# Shaping a nanobody against a nucleotidyltransferase domain

The target is a polymerase beta nucleotidyltransferase domain-containing protein from an unclassified Candidatus Stahlbacteria organism.

Target sequence: MKELDKIKREIIETSQSYKPREIWLFGSLLEDFDKARDIDIGISGVDKDFFRLAGRLIGVLKKYGKKVDVIPLDWLWEKEVFMKEVRKGIRLYG

Starting nanobody: QVQLQESGGGLVQAGGSLRLSCAASGSTFSFDMSGWYRQAPGKQREFVAISLKRLTVDAGSVKGRFTISRDNAKNTVYLQMNSLEPEDTAVYYCNVLLGDDVYWGQGTQVTVSA

Folding the sequences together gives this model.
Amino acid sequence: MKELDKIKREIIETSQSYKPREIWLFGSLLEDFDKARDIDIGISGVDKDFFRLAGRLIGVLKKYGKKVDVIPLDWLWEKEVFMKEVRKGIRLYG
Amino acid sequence: QVQLQESGGGLVQAGGSLRLSCAASGSTFSFDMSGWYRQAPGKQREFVAISLKRLTVDAGSVKGRFTISRDNAKNTVYLQMNSLEPEDTAVYYCNVLLGDDVYWGQGTQVTVSA
């Protein structure tokens, strides 16, 4: 799965300068890369610059032909079911 | 270029409600993200609510009192604010992410009197 490894590396490299606390990759991309329509990324520790980081990630990853979703993990109060889904994924950083 | 204009702010008594609007102009859009932030005098700008395509997220400080929504046909993002408290007094800013570019509005003043 060489493309998945490239995606993981690009997520980390793009996000580093924003000093995130944690980065997660989750969702259907991990189950069936070829059929997955989305790249789901969870990020904590980025507040005021979150929209900028999300835009950068979308720009870098759009070449894979999948929709990029960037989720602000710090702000998911009372979304325990959703957080459980995120934690089934891979922690890329933190 | 996308331009954002907030409206709907003003003076309201504690316990009251306001609905803020953020109209986007320039062309027809489908935003990847939209959000509301606020800044009270002497404080840092803080997160209020974000709308993603699959979920909405709001700050614990507003604890379900505020609801972000959008009308894609009108290129407009809304913030419904209920049970307002004096601590909600601030300038409220909308922002959007379109592609990899971030756009901010000019802000609208909300003042909540006791």
């Amino acid at each position: 799965m060489k493309e998945l490894d490239k995606i993981k590396r690009e997520i980390i490299e793009t996000s580093q300068s924003y000093k995130p606390r944690e980065i997660w990759l989750f969702g259907s991309l991990l189950e069936d890369f070829d059929k997955a329509r989305d790249i789901d990324i969870g990020i904590s520790g980025v507040d005021k610059d979150f929209f900028r980081l999300a835009g950068r990630l979308i720009g870098v990853l759009k070449k894979y032909g999948k929709k990029v979703d960037v989720i602000p993990l710090d702000w998911l109060w009372e979304k325990e079911v959703f957080m459980k889904e995120v934690r089934k994924g891979i922690r890329l950083y933190g | 270029q996308v331009q954002l204009q907030e409206s709907g702010g003003g003076l309201v008594q504690a316990g009251g409600s306001l609905r803020l609007s953020c109209a986007a102009s320039g062309s027809t859009f489908s935003f990847d993200m939209s959000g509301w932030y606020r800044q009270a005098p002497g404080k840092q700008r803080e997160f209020v609510a974000i709308s993603l395509k699959r979920l909405t997220v709001d700050a614990g400080s507003v604890k379900g009192r505020f609801t972000i929504s959008r009308d894609n046909a009108k290129n407009t993002v809304y913030l419904q604010m209920n049970s307002l408290e004096p601590e909600d007094t601030a300038v409220y800013y909308c922002n959007v992410l379109l592609g990899d570019d971030v756009y901010w509005g000019q802000g609208t003043q909300v003042t909540v009197s006791a």

The target's site spans a helix running through F50, F51 and K62, strands bearing D40 and D69, and a loop containing W75 and L76. Numbering is sequential along each chain, with no antibody scheme. All structures and binding effects here are predictions, not measurements.

Each replacement is made in the binder's current lead, initially the starting nanobody.

## A59P and N95R

Do A59P and N95R help, hurt, or leave binding alone?

Result: They hurt badly in the prediction, leaving no reliable pose.

The binder's N95, in CDR3, rests against target F51, while A59 in CDR2 has no lasting contact. A long, charged arginine may not fit beside that ring, or proline may distort CDR2.

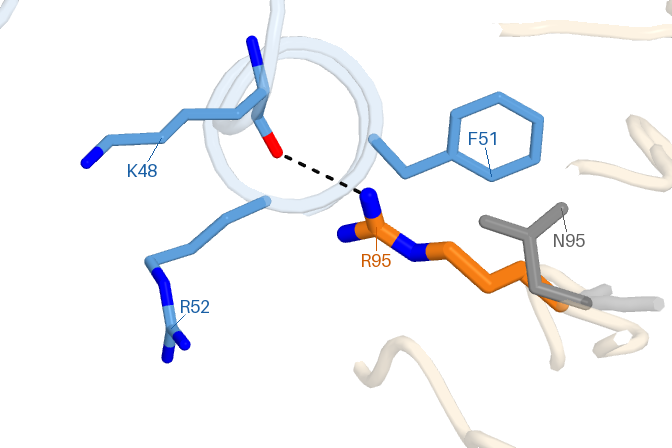
N95R near target K48, F51 and R52, with the old side chain gray, the new one orange and target residues blue. In every panel, a dashed line is a polar contact in that particular model; the text goes by what most predictions agree on, which may be fewer bonds.

## R54T

Is R54T positive, negative, or null for affinity?

Result: Negative, by prediction.

In CDR2, the binder's R54 forms salt bridges with target D40 and D69. Threonine only grazes target K67 and D69, and is probably too short to engage the acidic patch.

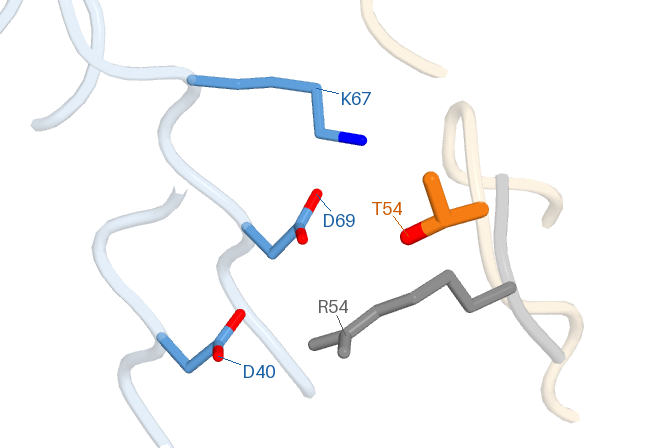
R54T near target D40, K67 and D69.

## V102A

Would you expect V102A to help the binder engage the target?

Result: Yes, it should help, and it becomes the current lead.

The CDR3 valine lies against target F51, whereas alanine meets both F51 and R52. The binder's framework residues Y37 and W104 also reach target D47 and K48, respectively. A smaller side chain may let this face settle closer.

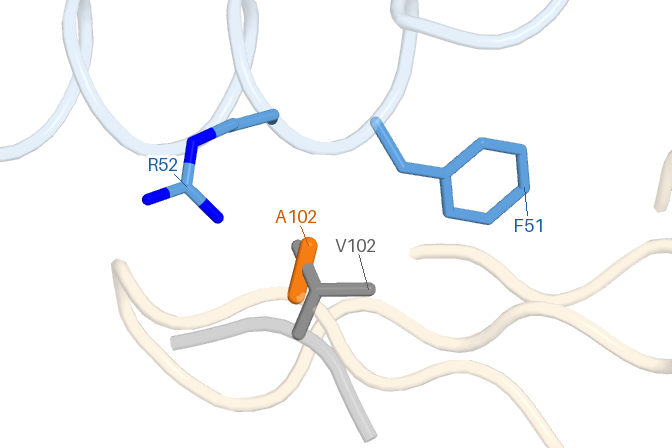
V102A beside target F51 and R52.

## L55F and T56D

Which way does affinity move with L55F and T56D?

Result: Upward, in the model, and both are kept.

The binder's L55, in CDR2, touches target L76, and phenylalanine extends that contact to K79 and F82. Binder position 56 only brushes target K79 before and after. The broad ring plausibly covers more nonpolar surface, though neither replacement is tested alone.

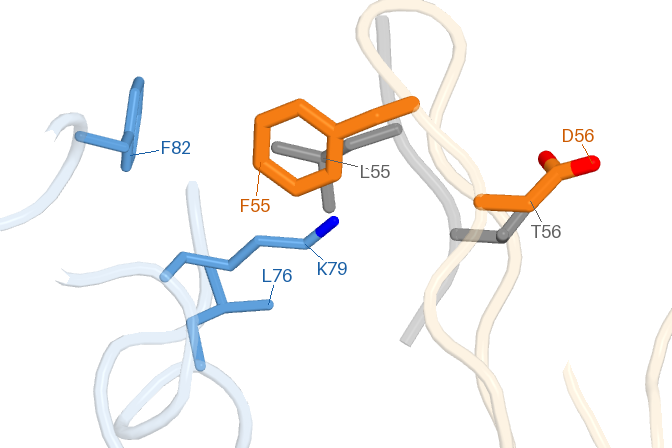
L55F and T56D near target L76, K79 and F82.

## F55S and D56S

Is the variant with F55S and D56S stronger or weaker than the current lead?

Result: It is predicted to be much weaker.

Neither serine holds a contact, and the binder's ring against target L76, K79 and F82 is gone. Losing that hydrophobic cover is the likely cost, although position 56 may contribute.

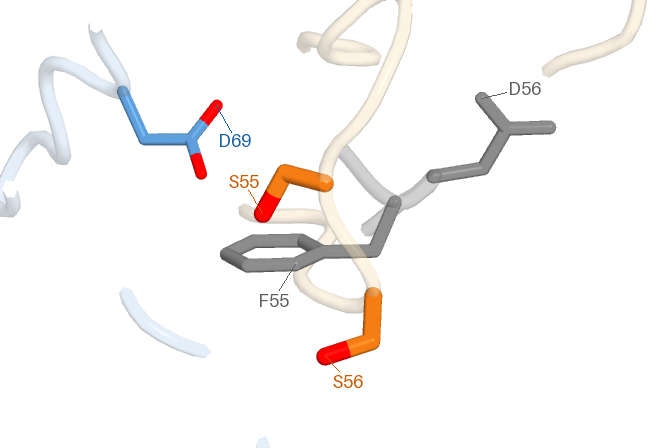
F55S and D56S near target D69, with the old binder laid onto the new pose.

## I50D and L97I

How would you rate I50D with L97I: helpful, harmful, or neutral?

Result: Very harmful in the model, which finds no convincing pose.

The binder's I50 (CDR2) sits on target F51, and its L97 (CDR3) on target A54. Burying aspartate against an aromatic ring is probably costly, but isoleucine's different branching could also interfere.

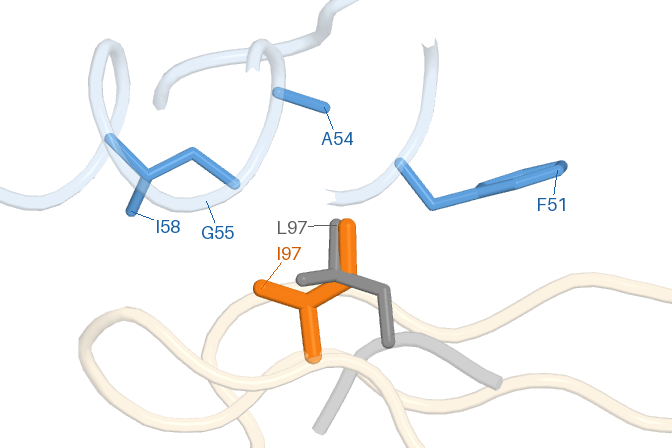
L97I near target F51, A54, G55 and I58.

## D100E

Would you call D100E positive, negative, or null?

Result: Positive for predicted affinity, so it joins the current lead.

The binder's D100, in CDR3, already forms a salt bridge with target K62. Glutamate keeps it and lies along target G59 and K62, giving up G55 and I58, while binder L97 gains G55. The extra methylene may let the charges pair more comfortably.

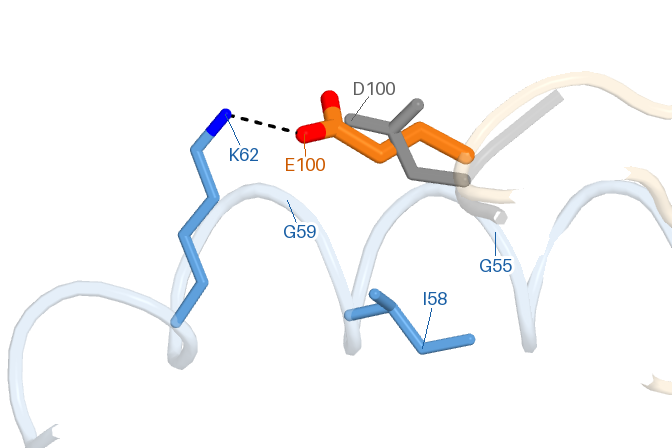
D100E near target G55, I58, G59 and K62.

## S34A and G99E

Should S34A and G99E help the binder engage?

Result: No, predicted engagement is about unchanged, and neither is kept.

With either side chain, binder position 34 (CDR1) only skims target F51, and position 99 (CDR3) skims G55 and I58. The new glutamate finds no charged partner.

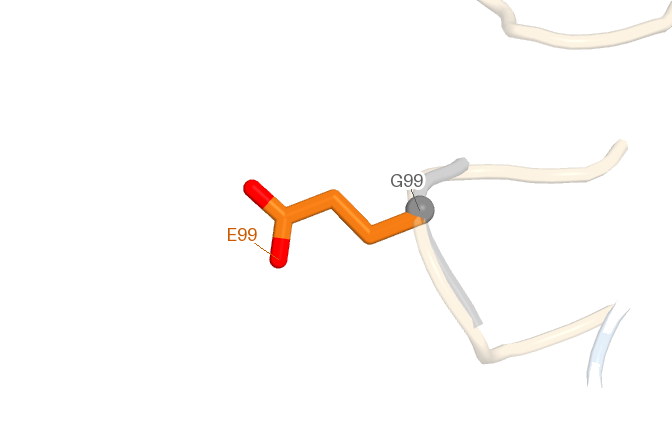
G99E, with no target residue close enough to be drawn.

## S34A and R54Y

Where does affinity go with S34A and R54Y?

Result: Predicted affinity stays roughly put, as does the current lead.

Binder position 34 remains marginal. At 54, tyrosine replaces arginine's salt bridges with a hydrogen bond to target D40, keeps contact with F82 and adds I71. Unlike threonine, it apparently reaches far enough to compensate for the lost charge.

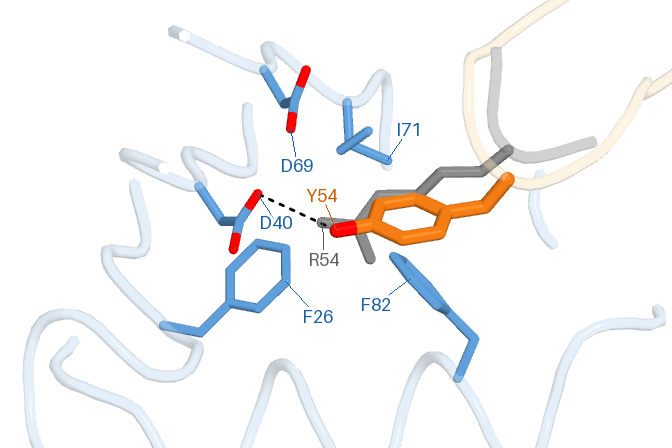
R54Y among target F26, D40, D69, I71 and F82.

## L52M

Is the L52M variant a stronger or weaker binder?

Result: Neither; it is modelled as about on par and is not kept.

Leucine and methionine at this CDR2 position both rest on target P72. Similar in size and both nonpolar, they seem to do the same job.

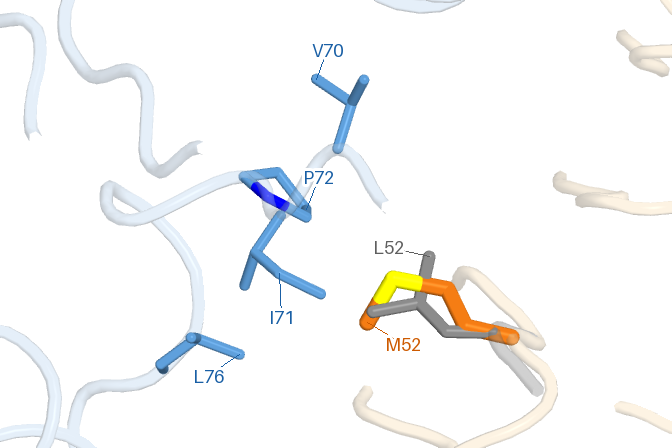
L52M near target V70, I71, P72 and L76.

## A102F

Does A102F help, hurt, or make no difference?

Result: It hurts predicted binding.

Phenylalanine still touches target F51 and R52, but binder W104 loses target K48. As with valine, bulk here may hold the neighboring framework away.

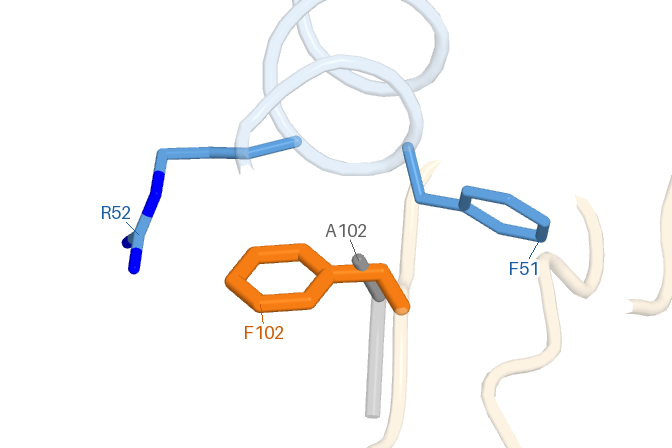
A102F beside target F51 and R52.

## M33I and S34A

Are M33I and S34A together positive, negative, or null?

Result: Positive in the prediction, and both enter the current lead.

In CDR1, isoleucine keeps methionine's contacts with target F50 and F51 but drops A54. Binder I50 gains target F50, and binder R54 gains I71. Position 34 stays peripheral and its earlier pairings were neutral, which suggests a better fit from isoleucine without isolating it.

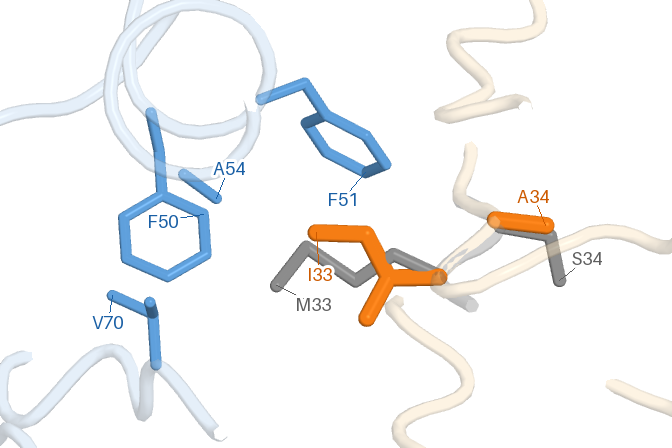
M33I and S34A near target F50, F51, A54 and V70.

## L52F and D56E

Would you expect L52F and D56E to aid engagement?

Result: No, they are expected to hinder it.

The binder's F52 adds target L76 to leucine's contacts with I71 and P72, while E56 loses touch with target K79. Binder R54 loses its salt bridges, although binder K53 gains one with target D69. The larger ring may displace CDR2, but D56E could share responsibility.

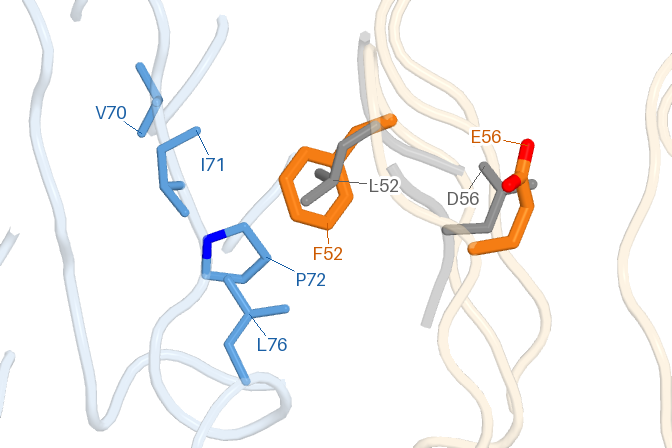
L52F and D56E near target V70, I71, P72 and L76.

## V57L

In which direction does V57L move affinity?

Result: Essentially nowhere in the model, so valine stays.

The CDR2 valine touches target L76 and K79, and leucine also reaches P72 and W75. The contacts do not explain why this wider reach brings no gain.

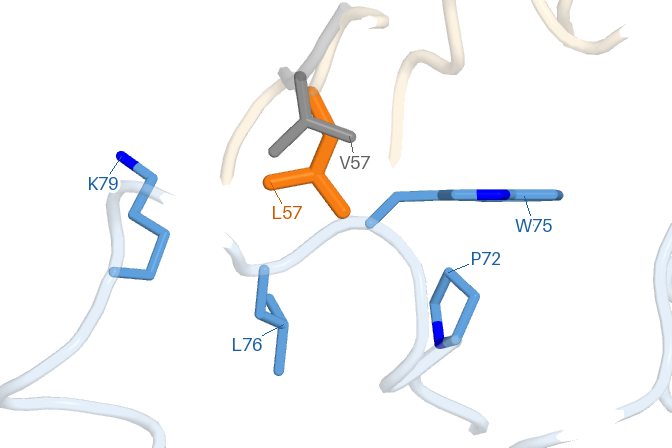
V57L near target P72, W75, L76 and K79.

## K53R and L98I

Do K53R and L98I make a stronger or weaker binder?

Result: Weaker, by prediction.

The binder's K53, in CDR2, grazes target K67 and V68. Arginine forms salt bridges with target D38 and D69 but approaches the like-charged K67, and binder I33 loses target F50. Position 98 in CDR3 holds no contact either way, so the cause is unclear.

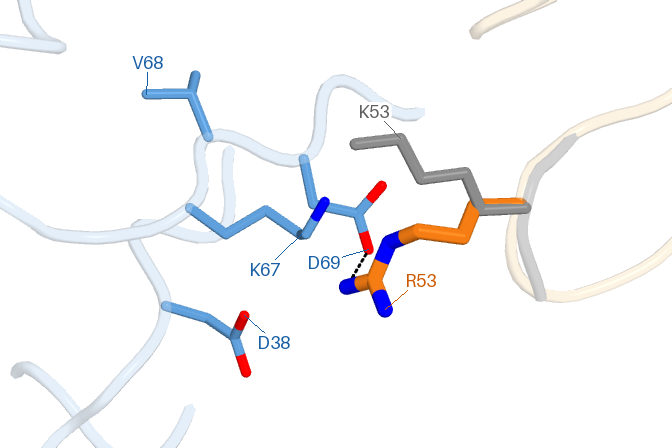
K53R near target D38, K67, V68 and D69.

## K53R and V57L

Is K53R with V57L helpful, harmful, or neutral?

Result: About neutral in the prediction, and neither is kept.

Binder L57 again spreads onto target P72 and W75. Binder R53 pairs with target D69 and hydrogen-bonds to the V68 backbone, but repulsion from K67 may offset this. Arginine looks tolerable, hinting that L98I contributed to the previous loss.

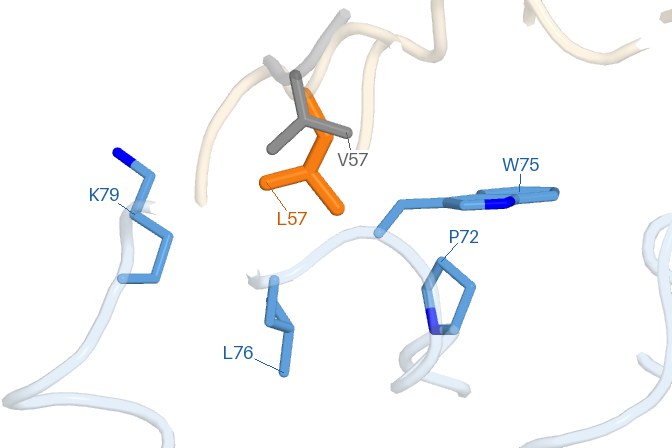
V57L near target P72, W75, L76 and K79.

## The final design

The best design carries M33I, S34A, L55F, T56D, D100E and V102A. It is predicted to bind far better than the start, with a confidently modelled interface.

Final sequence: QVQLQESGGGLVQAGGSLRLSCAASGSTFSFDIAGWYRQAPGKQREFVAISLKRFDVDAGSVKGRFTISRDNAKNTVYLQMNSLEPEDTAVYYCNVLLGEDAYWGQGTQVTVSA

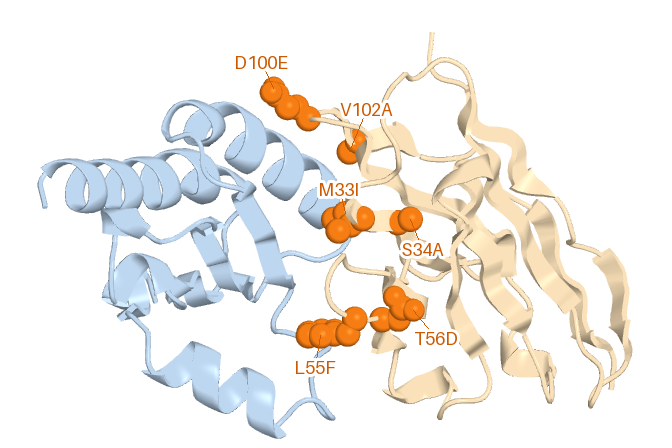
The final complex, with the target pale blue, the binder pale orange and side chains that differ from the start as orange spheres.

## What this target wants

The predictions favor nonpolar cover for target F50 and F51, supplied by binder I33 and I50 with Y37 and N95 alongside, and a small residue at binder position 102. Along CDR2, they favor leucine or methionine at 52 against target P72, a broad ring at 55 against L76, K79 and F82, and valine or leucine at 57.

Among polar contacts, they favor a long side chain at binder 54, arginine or apparently tyrosine, reaching target D40, and glutamate at binder 100 pairing with target K62.

They disfavor shortening binder 54 to threonine or adding bulk at 102. Paired replacements also warn, less directly, against charge at 50 or 95, serine at 55 and a ring at 52. Added contacts alone do not guarantee better predicted binding.